User: The target is an ArsR family transcriptional regulator from Actinomycetes.

Target sequence: MTASHDDCALESLLILNQCIPLFETLKDPERQSILVRLIEHGPLTVNEVAESSSLSRPAVSHHLKILERNGLVSMTKEGTRRICRAETQTGLSLLKRLVSALEADLAEVPGVAH

Starting minibinder sequence: SDADEIARLFDNYADDVRIIFLELGKDEGDEYARRLRRFARDLRDYLRRHPRRARRTLRRLQALGLTAARFGDIAERLRRFLR

In silico complex, binder last:
């Protein structure tokens, strides 16, 4: 209650702040390229991702770990190989929650939407 | 004014959200962009009536690093890579 009365959209600013890791992960052009390739081509091994990149194999693996930590890629072991898949639902759900939270916070501010 | 600057940030976010939904294979982006643009208009009207709150909100957005047009650049890069 108090937070909504003190500031317009304060709760929404906190949710927007939770989006910062997603935004920072996606601003890197190599991580963008990796994610887009996985979306278009479906699952790929780490070696297959590296073949389309100018980066070294260890650098590609580093970017994949960042993408995995932020919920944009999943990696599963299949035999001796690791398979990378795009996982976009968490990020999309967070963006949907952001819009809903912004609307709700503004509707709670006295003098708005009357 | 601070209110106008804040509203413009959310208009830019609306464009970026639409593009990100399209890039990630979802067709819901138009709905969420329209909702954000309506939010931006309503917020502008409110903050124009409350300039101290507008200044405080802008300072919070600045402290969180959210005043740059970040999504616009990212979305344009993704479109080029999809070619």
């Amino acid at each position: 209650m108090t937070a909504s009365h003190d500031d317009c959209a304060l709760e929404s600013l906190l949710i927007l702040n939770q989006c910062i890791p997603l935004f920072e992960t996606l601003k890197d052009p190599e991580r963008q390229s990796i994610l887009v390739r996985l979306i278009e081509h479906g699952p790929l091994t780490v070696n297959e991702v590296a073949e389309s990149s100018s980066l070294s194999r260890p650098a590609v693996s580093h970017h994949l770990k960042i993408l995995e930590r932020n919920g944009l890629v999943s990696m599963t072991k299949e035999g001796t190989r690791r398979i990378c898949r795009a996982e976009t639902q968490t990020g999309l759900s967070l963006l949907k929650r952001l819009v809903s939270a912004l609307e709700a916070d503004l509707a709670e501010v006295p003098g708005v939407a009357h | 004014s601070d209110a106008d600057e804040i509203a413009r940030l959310f208009d830019n976010y609306a464009d970026d959200v639409r593009i990100i939904f399209l890039e990630l294979g979802k067709d819901e982006g138009d709905e969420y962009a329209r909702r954000l643009r309506r939010f931006a208009r309503d917020l502008r009207d409110y903050l124009r009536r409350h300039p101290r709150r507008a200044r405080r909100t802008l300072r919070r957005l600045q402290a969180l690093g959210l005043t740059a047009a970040r999504f616009g650049d990212i979305a344009e890069r993704l479109r080029r890579f999809l070619r």

Expert: All structures and binding effects here are computed predictions, which only experiments could confirm.

User: Does Leu64Gly in the binder reduce its affinity for the target?

Expert: No, predicted affinity seems steady. Leu64, in helix 3, rests against the target's Asn17, while glycine makes no lasting contact. The pose also shifts, and the binder's Ile74 leaves target Leu26 and Lys27. The contacts don't explain why these losses cost so little. The starting design remains the template.

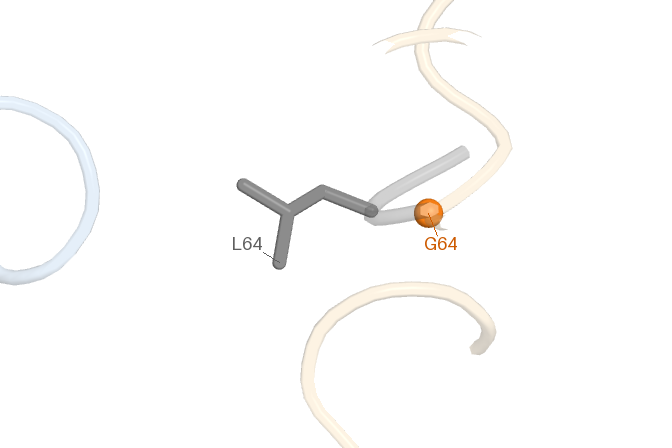
Leu64Gly is shown with the old binder overlaid on the new pose, the old side chain gray and the new residue orange, with no target residue (otherwise blue) near enough to draw. Dashes in these pictures mark polar contacts in a single prediction; the discussion ignores those that don't recur across predictions.

User: For the Asp16Ile variant, indicate the direction of any change in binding.

Expert: Upward: predicted binding improves greatly. Asp16, in helix 1, has no stable partner, whereas isoleucine packs against the target's Phe23. Helix 4 gains contacts with target Ile20, Phe23 and Lys27, though some others in the interface lapse. A nonpolar side chain probably suits the aromatic ring much better than a carboxylate, which is costly to bury. This variant becomes the template.

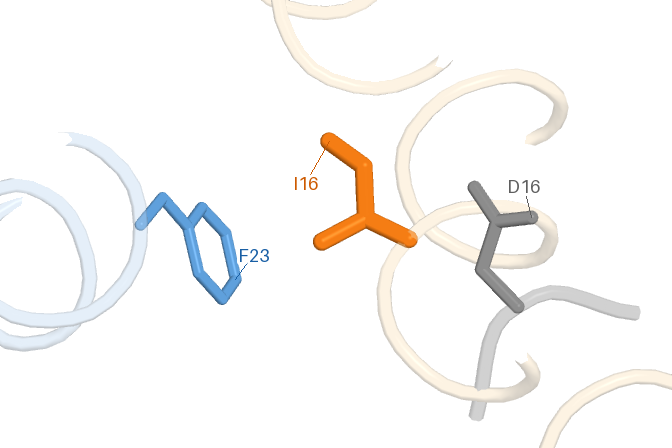
Asp16Ile is shown beside the target's Phe23.

User: How would Leu24Ile change the interaction with the target?

Expert: It is predicted to weaken it. Leu24, in helix 1, sits against target Leu35, Thr88 and Leu92. Isoleucine loses Leu35, and the binder's Phe21 and Phe81 lose target Leu95 and Ser33, respectively. Branching closer to the backbone likely fits this site less well, despite the equal size. Leu24 stays.

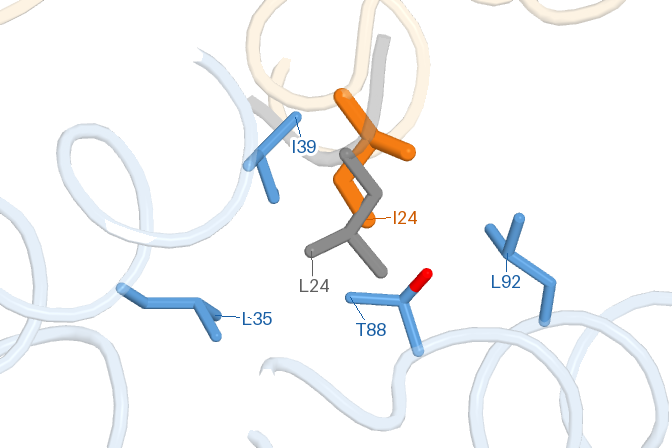
Leu24Ile is shown among target Leu35, Ile39, Thr88 and Leu92.

User: Which direction does the affinity move with Phe21Leu?

Expert: Sharply downward, in the prediction. The Phe21 ring, in helix 1, spans target Leu92, Leu95 and Lys96, but leucine reaches only Leu92. Hydrophobic character alone appears insufficient without the ring's breadth. The template keeps Phe21.

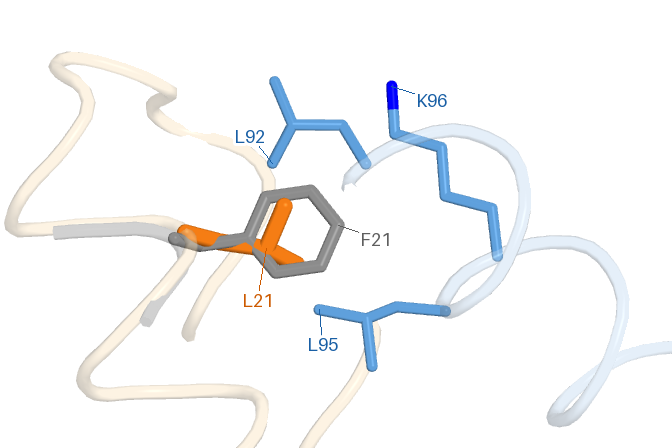
Phe21Leu is shown with target Leu92, Leu95 and Lys96.

User: Does Glu23Ile reduce the binder's affinity?

Expert: No, predicted affinity seems to increase. Glu23, in helix 1, only grazes target Gln32, Val36 and Ile39, while isoleucine settles against target Leu26 and Gln32. The binder's Leu78 also trades target Leu26 for Lys27. These largely nonpolar surroundings plausibly favor a hydrocarbon over a charge. The substitution joins Asp16Ile in the template.

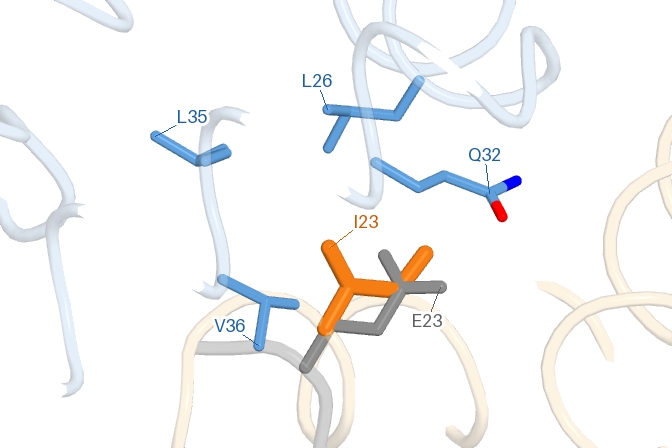
Glu23Ile is shown near target Leu26, Gln32, Leu35 and Val36.

User: For the Arg60Ser variant, which way does binding change, if at all?

Expert: No directional change is predicted. Arg60, in helix 3, forms a salt bridge with target Asp7. Serine gives that up and just brushes target Leu13, which the binder's Leu64 now contacts. Either the bridge contributes little or the new packing offsets its loss. The template is unchanged.

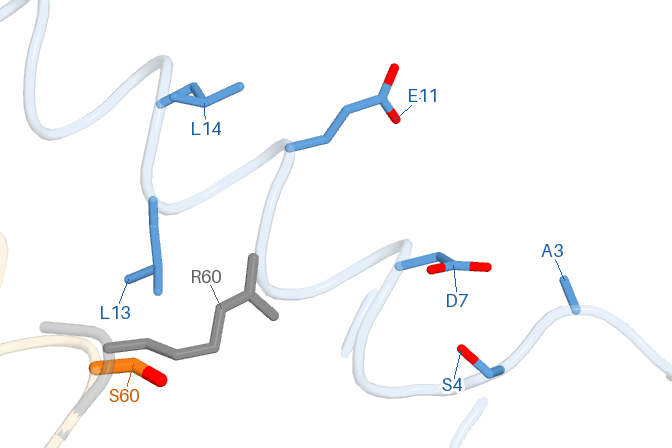
Arg60Ser is shown with nearby target residues, including Asp7 and Leu13.

User: How would Arg60Asn change the interaction?

Expert: It likely wouldn't change it, according to the prediction. Like serine, asparagine loses the bridge to target Asp7 and skims Leu13, while the binder's Leu64 picks up that same leucine. A somewhat larger neutral side chain seems to offer nothing extra, so Arg60 stays.

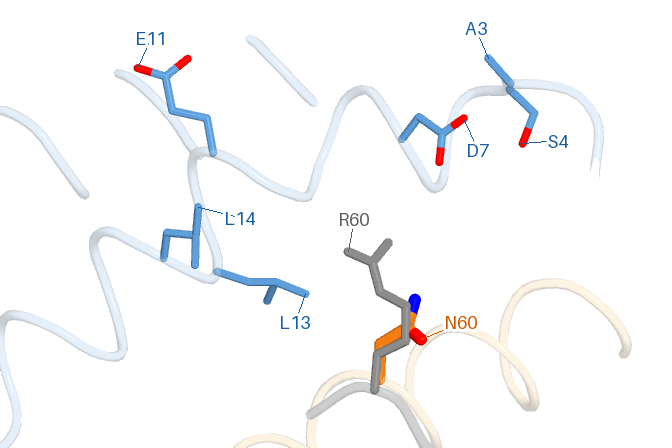
Arg60Asn is shown near target Asp7, Glu11, Leu13 and Leu14.

User: Which direction does the affinity move with Phe81Ser?

Expert: Downward, as modelled. Phe81, in helix 4, lies against target Gln32 and Val36. Serine hydrogen-bonds to Gln32 but loses Val36, and contact with target Leu26 passes from the binder's Ile23 to its Leu78. The hydrogen bond apparently cannot replace the surface the ring covers. Phe81 is retained.

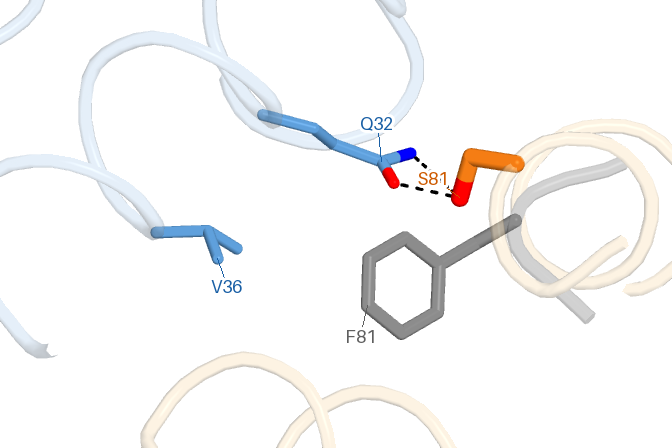
Phe81Ser is shown beside target Gln32 and Val36.

User: Does Arg60Tyr reduce the binder's affinity?

Expert: No, computed affinity seems steady. Tyrosine drops the salt bridge with target Asp7 and makes only glancing contact with Asp6. No new packing compensates this time, which suggests that the bridge itself adds little. The template still carries Arg60.

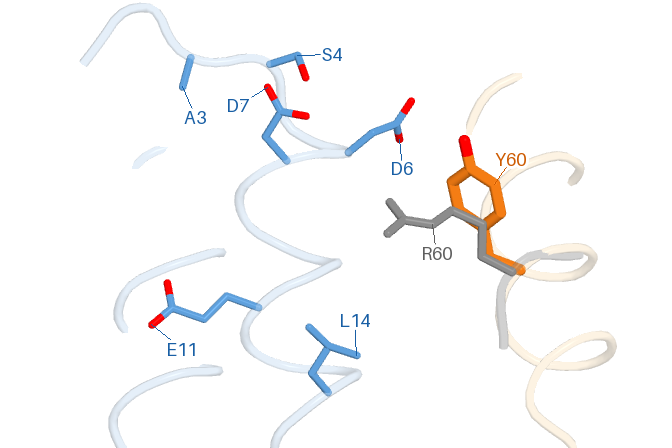
Arg60Tyr is shown with nearby target residues, including Asp6 and Asp7.

User: For the Arg38Gln variant, indicate any shift in binding.

Expert: No shift is predicted. Arg38, in helix 2, hardly reaches the target's terminal His114, and glutamine has no persistent partner. The position seems too peripheral for its charge to matter, and the substitution is not carried forward.

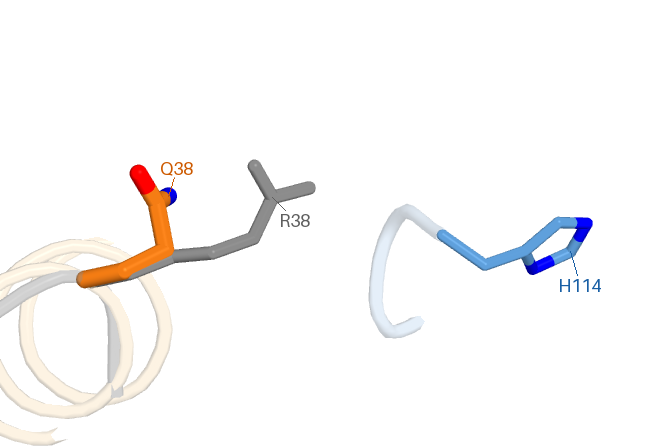
Arg38Gln is shown near the target's His114.

User: How would Tyr13Val change the interaction?

Expert: It is expected to strengthen it. Tyr13, in helix 1, contacts target Leu16 and Phe23, and valine keeps only Leu16. However, the binder's Val17 now meets target Leu95 and its Ile74 meets Lys27, although its Ile23 loses Leu26. The smaller side chain may let neighboring residues seat better, but the contacts alone don't establish that. This variant becomes the template.

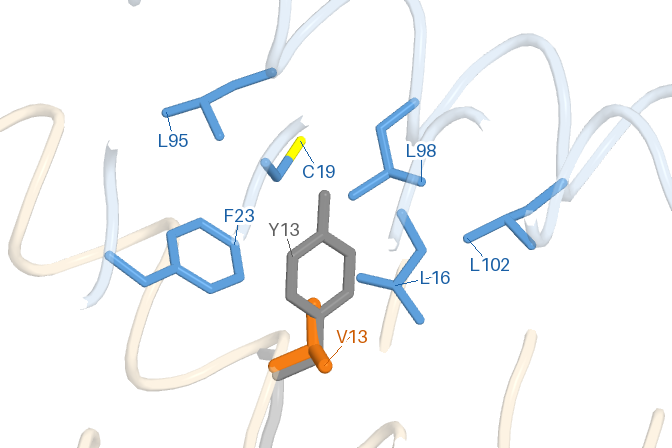
Tyr13Val is shown among target Leu16, Cys19, Phe23, Leu95, Leu98 and Leu102.

User: Which direction does the affinity move with Leu66Trp?

Expert: Nowhere; predicted affinity stays put. Leu66, in the loop between helices 3 and 4, touches target Leu16, Asn17 and Ile20. Tryptophan adds target Leu13, but the binder's Leu61 loses that residue, and its Phe10 and Val13 lose Leu16. The gain and losses may cancel. Leu66 stays.

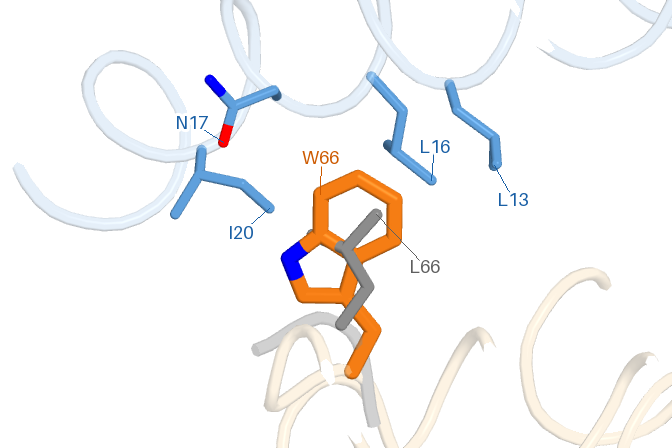
Leu66Trp is shown with target Leu13, Leu16, Asn17 and Ile20.

User: Does Leu64Met reduce the binder's affinity?

Expert: No, modelled affinity seems about the same. In this template Leu64 rests on target Leu13, and methionine extends to Leu14 as well. Together with the glycine variant, this suggests that packing from position 64 matters little. The template keeps leucine.

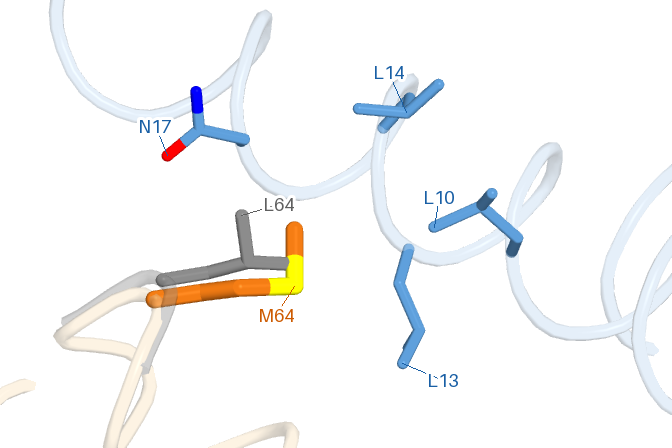
Leu64Met is shown near target Leu10, Leu13, Leu14 and Asn17.

User: For the Leu43Ile variant, indicate the direction of any change in binding.

Expert: No directional change is expected. Leu43, in helix 2, packs against target Leu106. Isoleucine scarcely reaches it, but the binder's Asp42 comes into contact with Leu106, perhaps making up the difference. Leu43 remains.

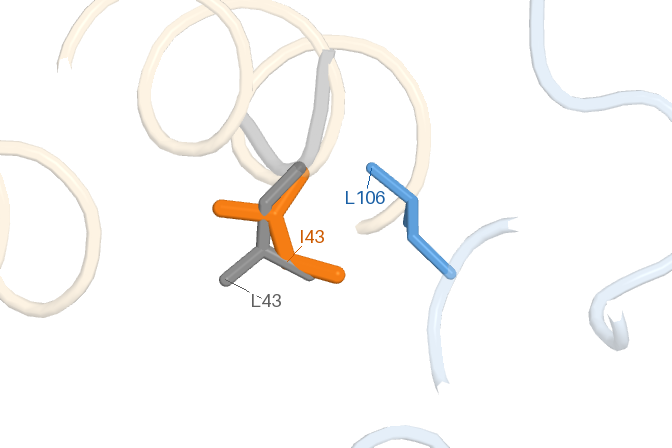
Leu43Ile is shown beside the target's Leu106.

User: How would Leu43Met change the interaction?

Expert: It is predicted to leave it much as it is. Flexible, nonpolar methionine preserves the contact with target Leu106. This site appears less particular about shape than position 24, and the template is unchanged.

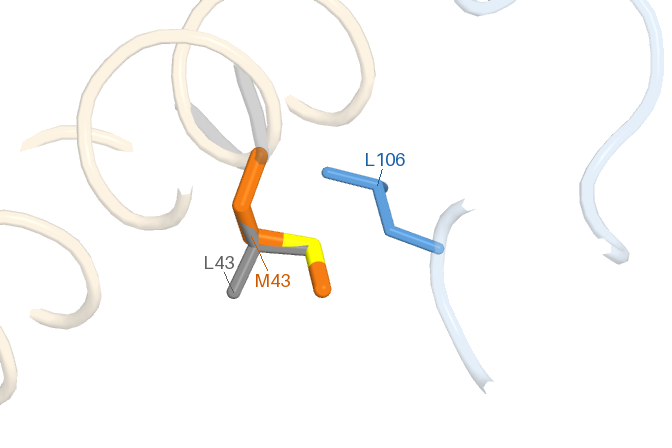
Leu43Met is shown with the target's Leu106.

User: Which direction does the affinity move with Glu28Gln?

Expert: Neither way, in the prediction. Glu28, in helix 2, forms a salt bridge with target Lys96, which neutral glutamine only brushes. Water competes strongly for charged groups, so the pair may bring little net benefit. Glu28 stays.

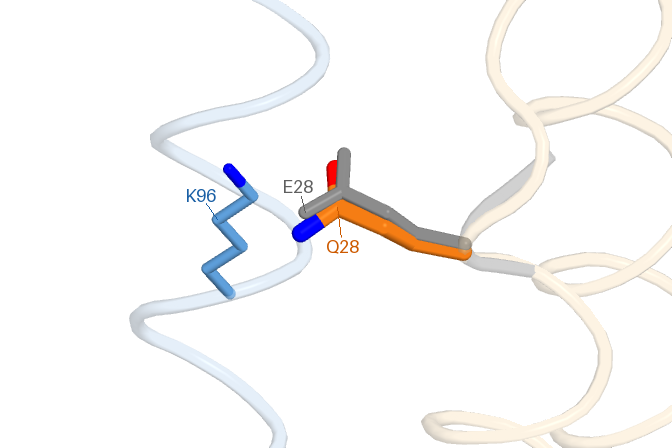
Glu28Gln is shown beside the target's Lys96.

User: Does Arg70Phe reduce the binder's affinity?

Expert: No, predicted affinity seems to hold. Arg70, in helix 4, lies on target Ile20 and pairs with Glu24. Phenylalanine keeps only Ile20, while the binder's Leu66 and Phe71 lose target Leu16 and Ile20, respectively. Why these losses are tolerated is unclear from the contacts. The template retains Arg70.

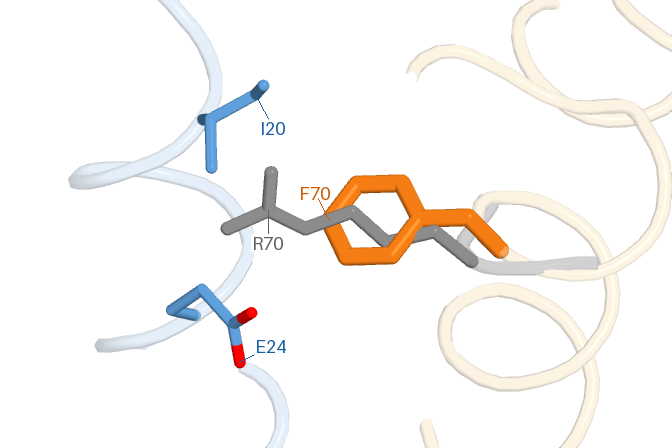
Arg70Phe is shown with target Ile20 and Glu24.

User: For the Phe39Trp variant, which way does binding change, if at all?

Expert: Computed binding shows no directional change. Phe39, in helix 2, covers target Leu102 and Leu106. Tryptophan keeps both, adds Glu103 and hydrogen-bonds to the Leu102 backbone. Phenylalanine probably already supplies the packing that matters, and it stays.

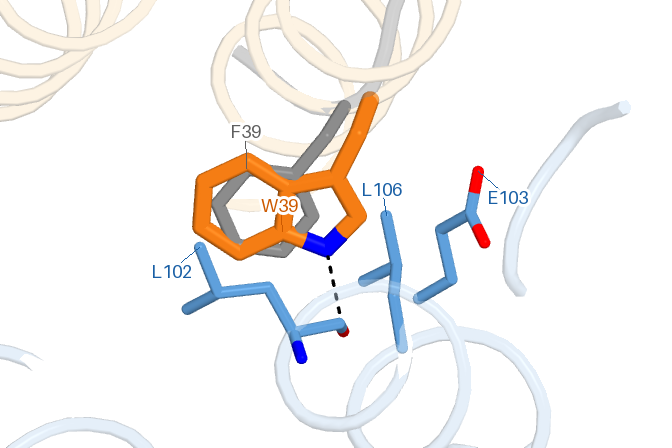
Phe39Trp is shown with target Leu102, Glu103 and Leu106.

User: Which design is best overall, and what does this target want from a binder?

Expert: The best is Tyr13Val + Asp16Ile + Glu23Ile, with a confidently modelled interface and far better predicted binding than the starting design.

Its sequence: SDADEIARLFDNVADIVRIIFLILGKDEGDEYARRLRRFARDLRDYLRRHPRRARRTLRRLQALGLTAARFGDIAERLRRFLR

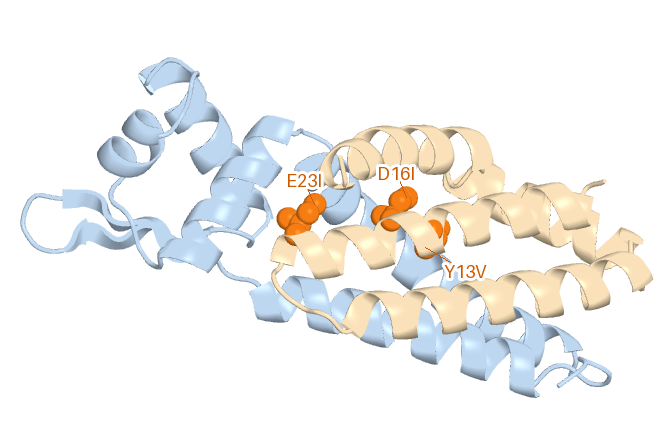
The whole complex is shown with the target pale blue, the binder pale orange and the side chains of Tyr13Val + Asp16Ile + Glu23Ile as orange spheres.

The predictions favor a closely fitted nonpolar face on binder helix 1. Isoleucine is preferred to the acidic residues at position 16, against target Phe23, and at position 23, against target Gln32. Compact valine is preferred to tyrosine at position 13. Position 21 favors a broad ring across target Leu92, Leu95 and Lys96, and position 24 favors leucine, which reaches target Leu35. On helix 4, position 81 favors a ring over target Gln32 and Val36.

Binder positions 39, 43 and 66 accept the other hydrophobic side chains tried, with no predicted gain from added bulk, and positions 38 and 64 appear permissive. The salt bridges from positions 28, 60 and 70 each seem dispensable when removed singly. What the predictions advise against is placing acidic side chains at binder positions 16 and 23, shrinking Phe21 or Phe81, and moving the branch point of Leu24.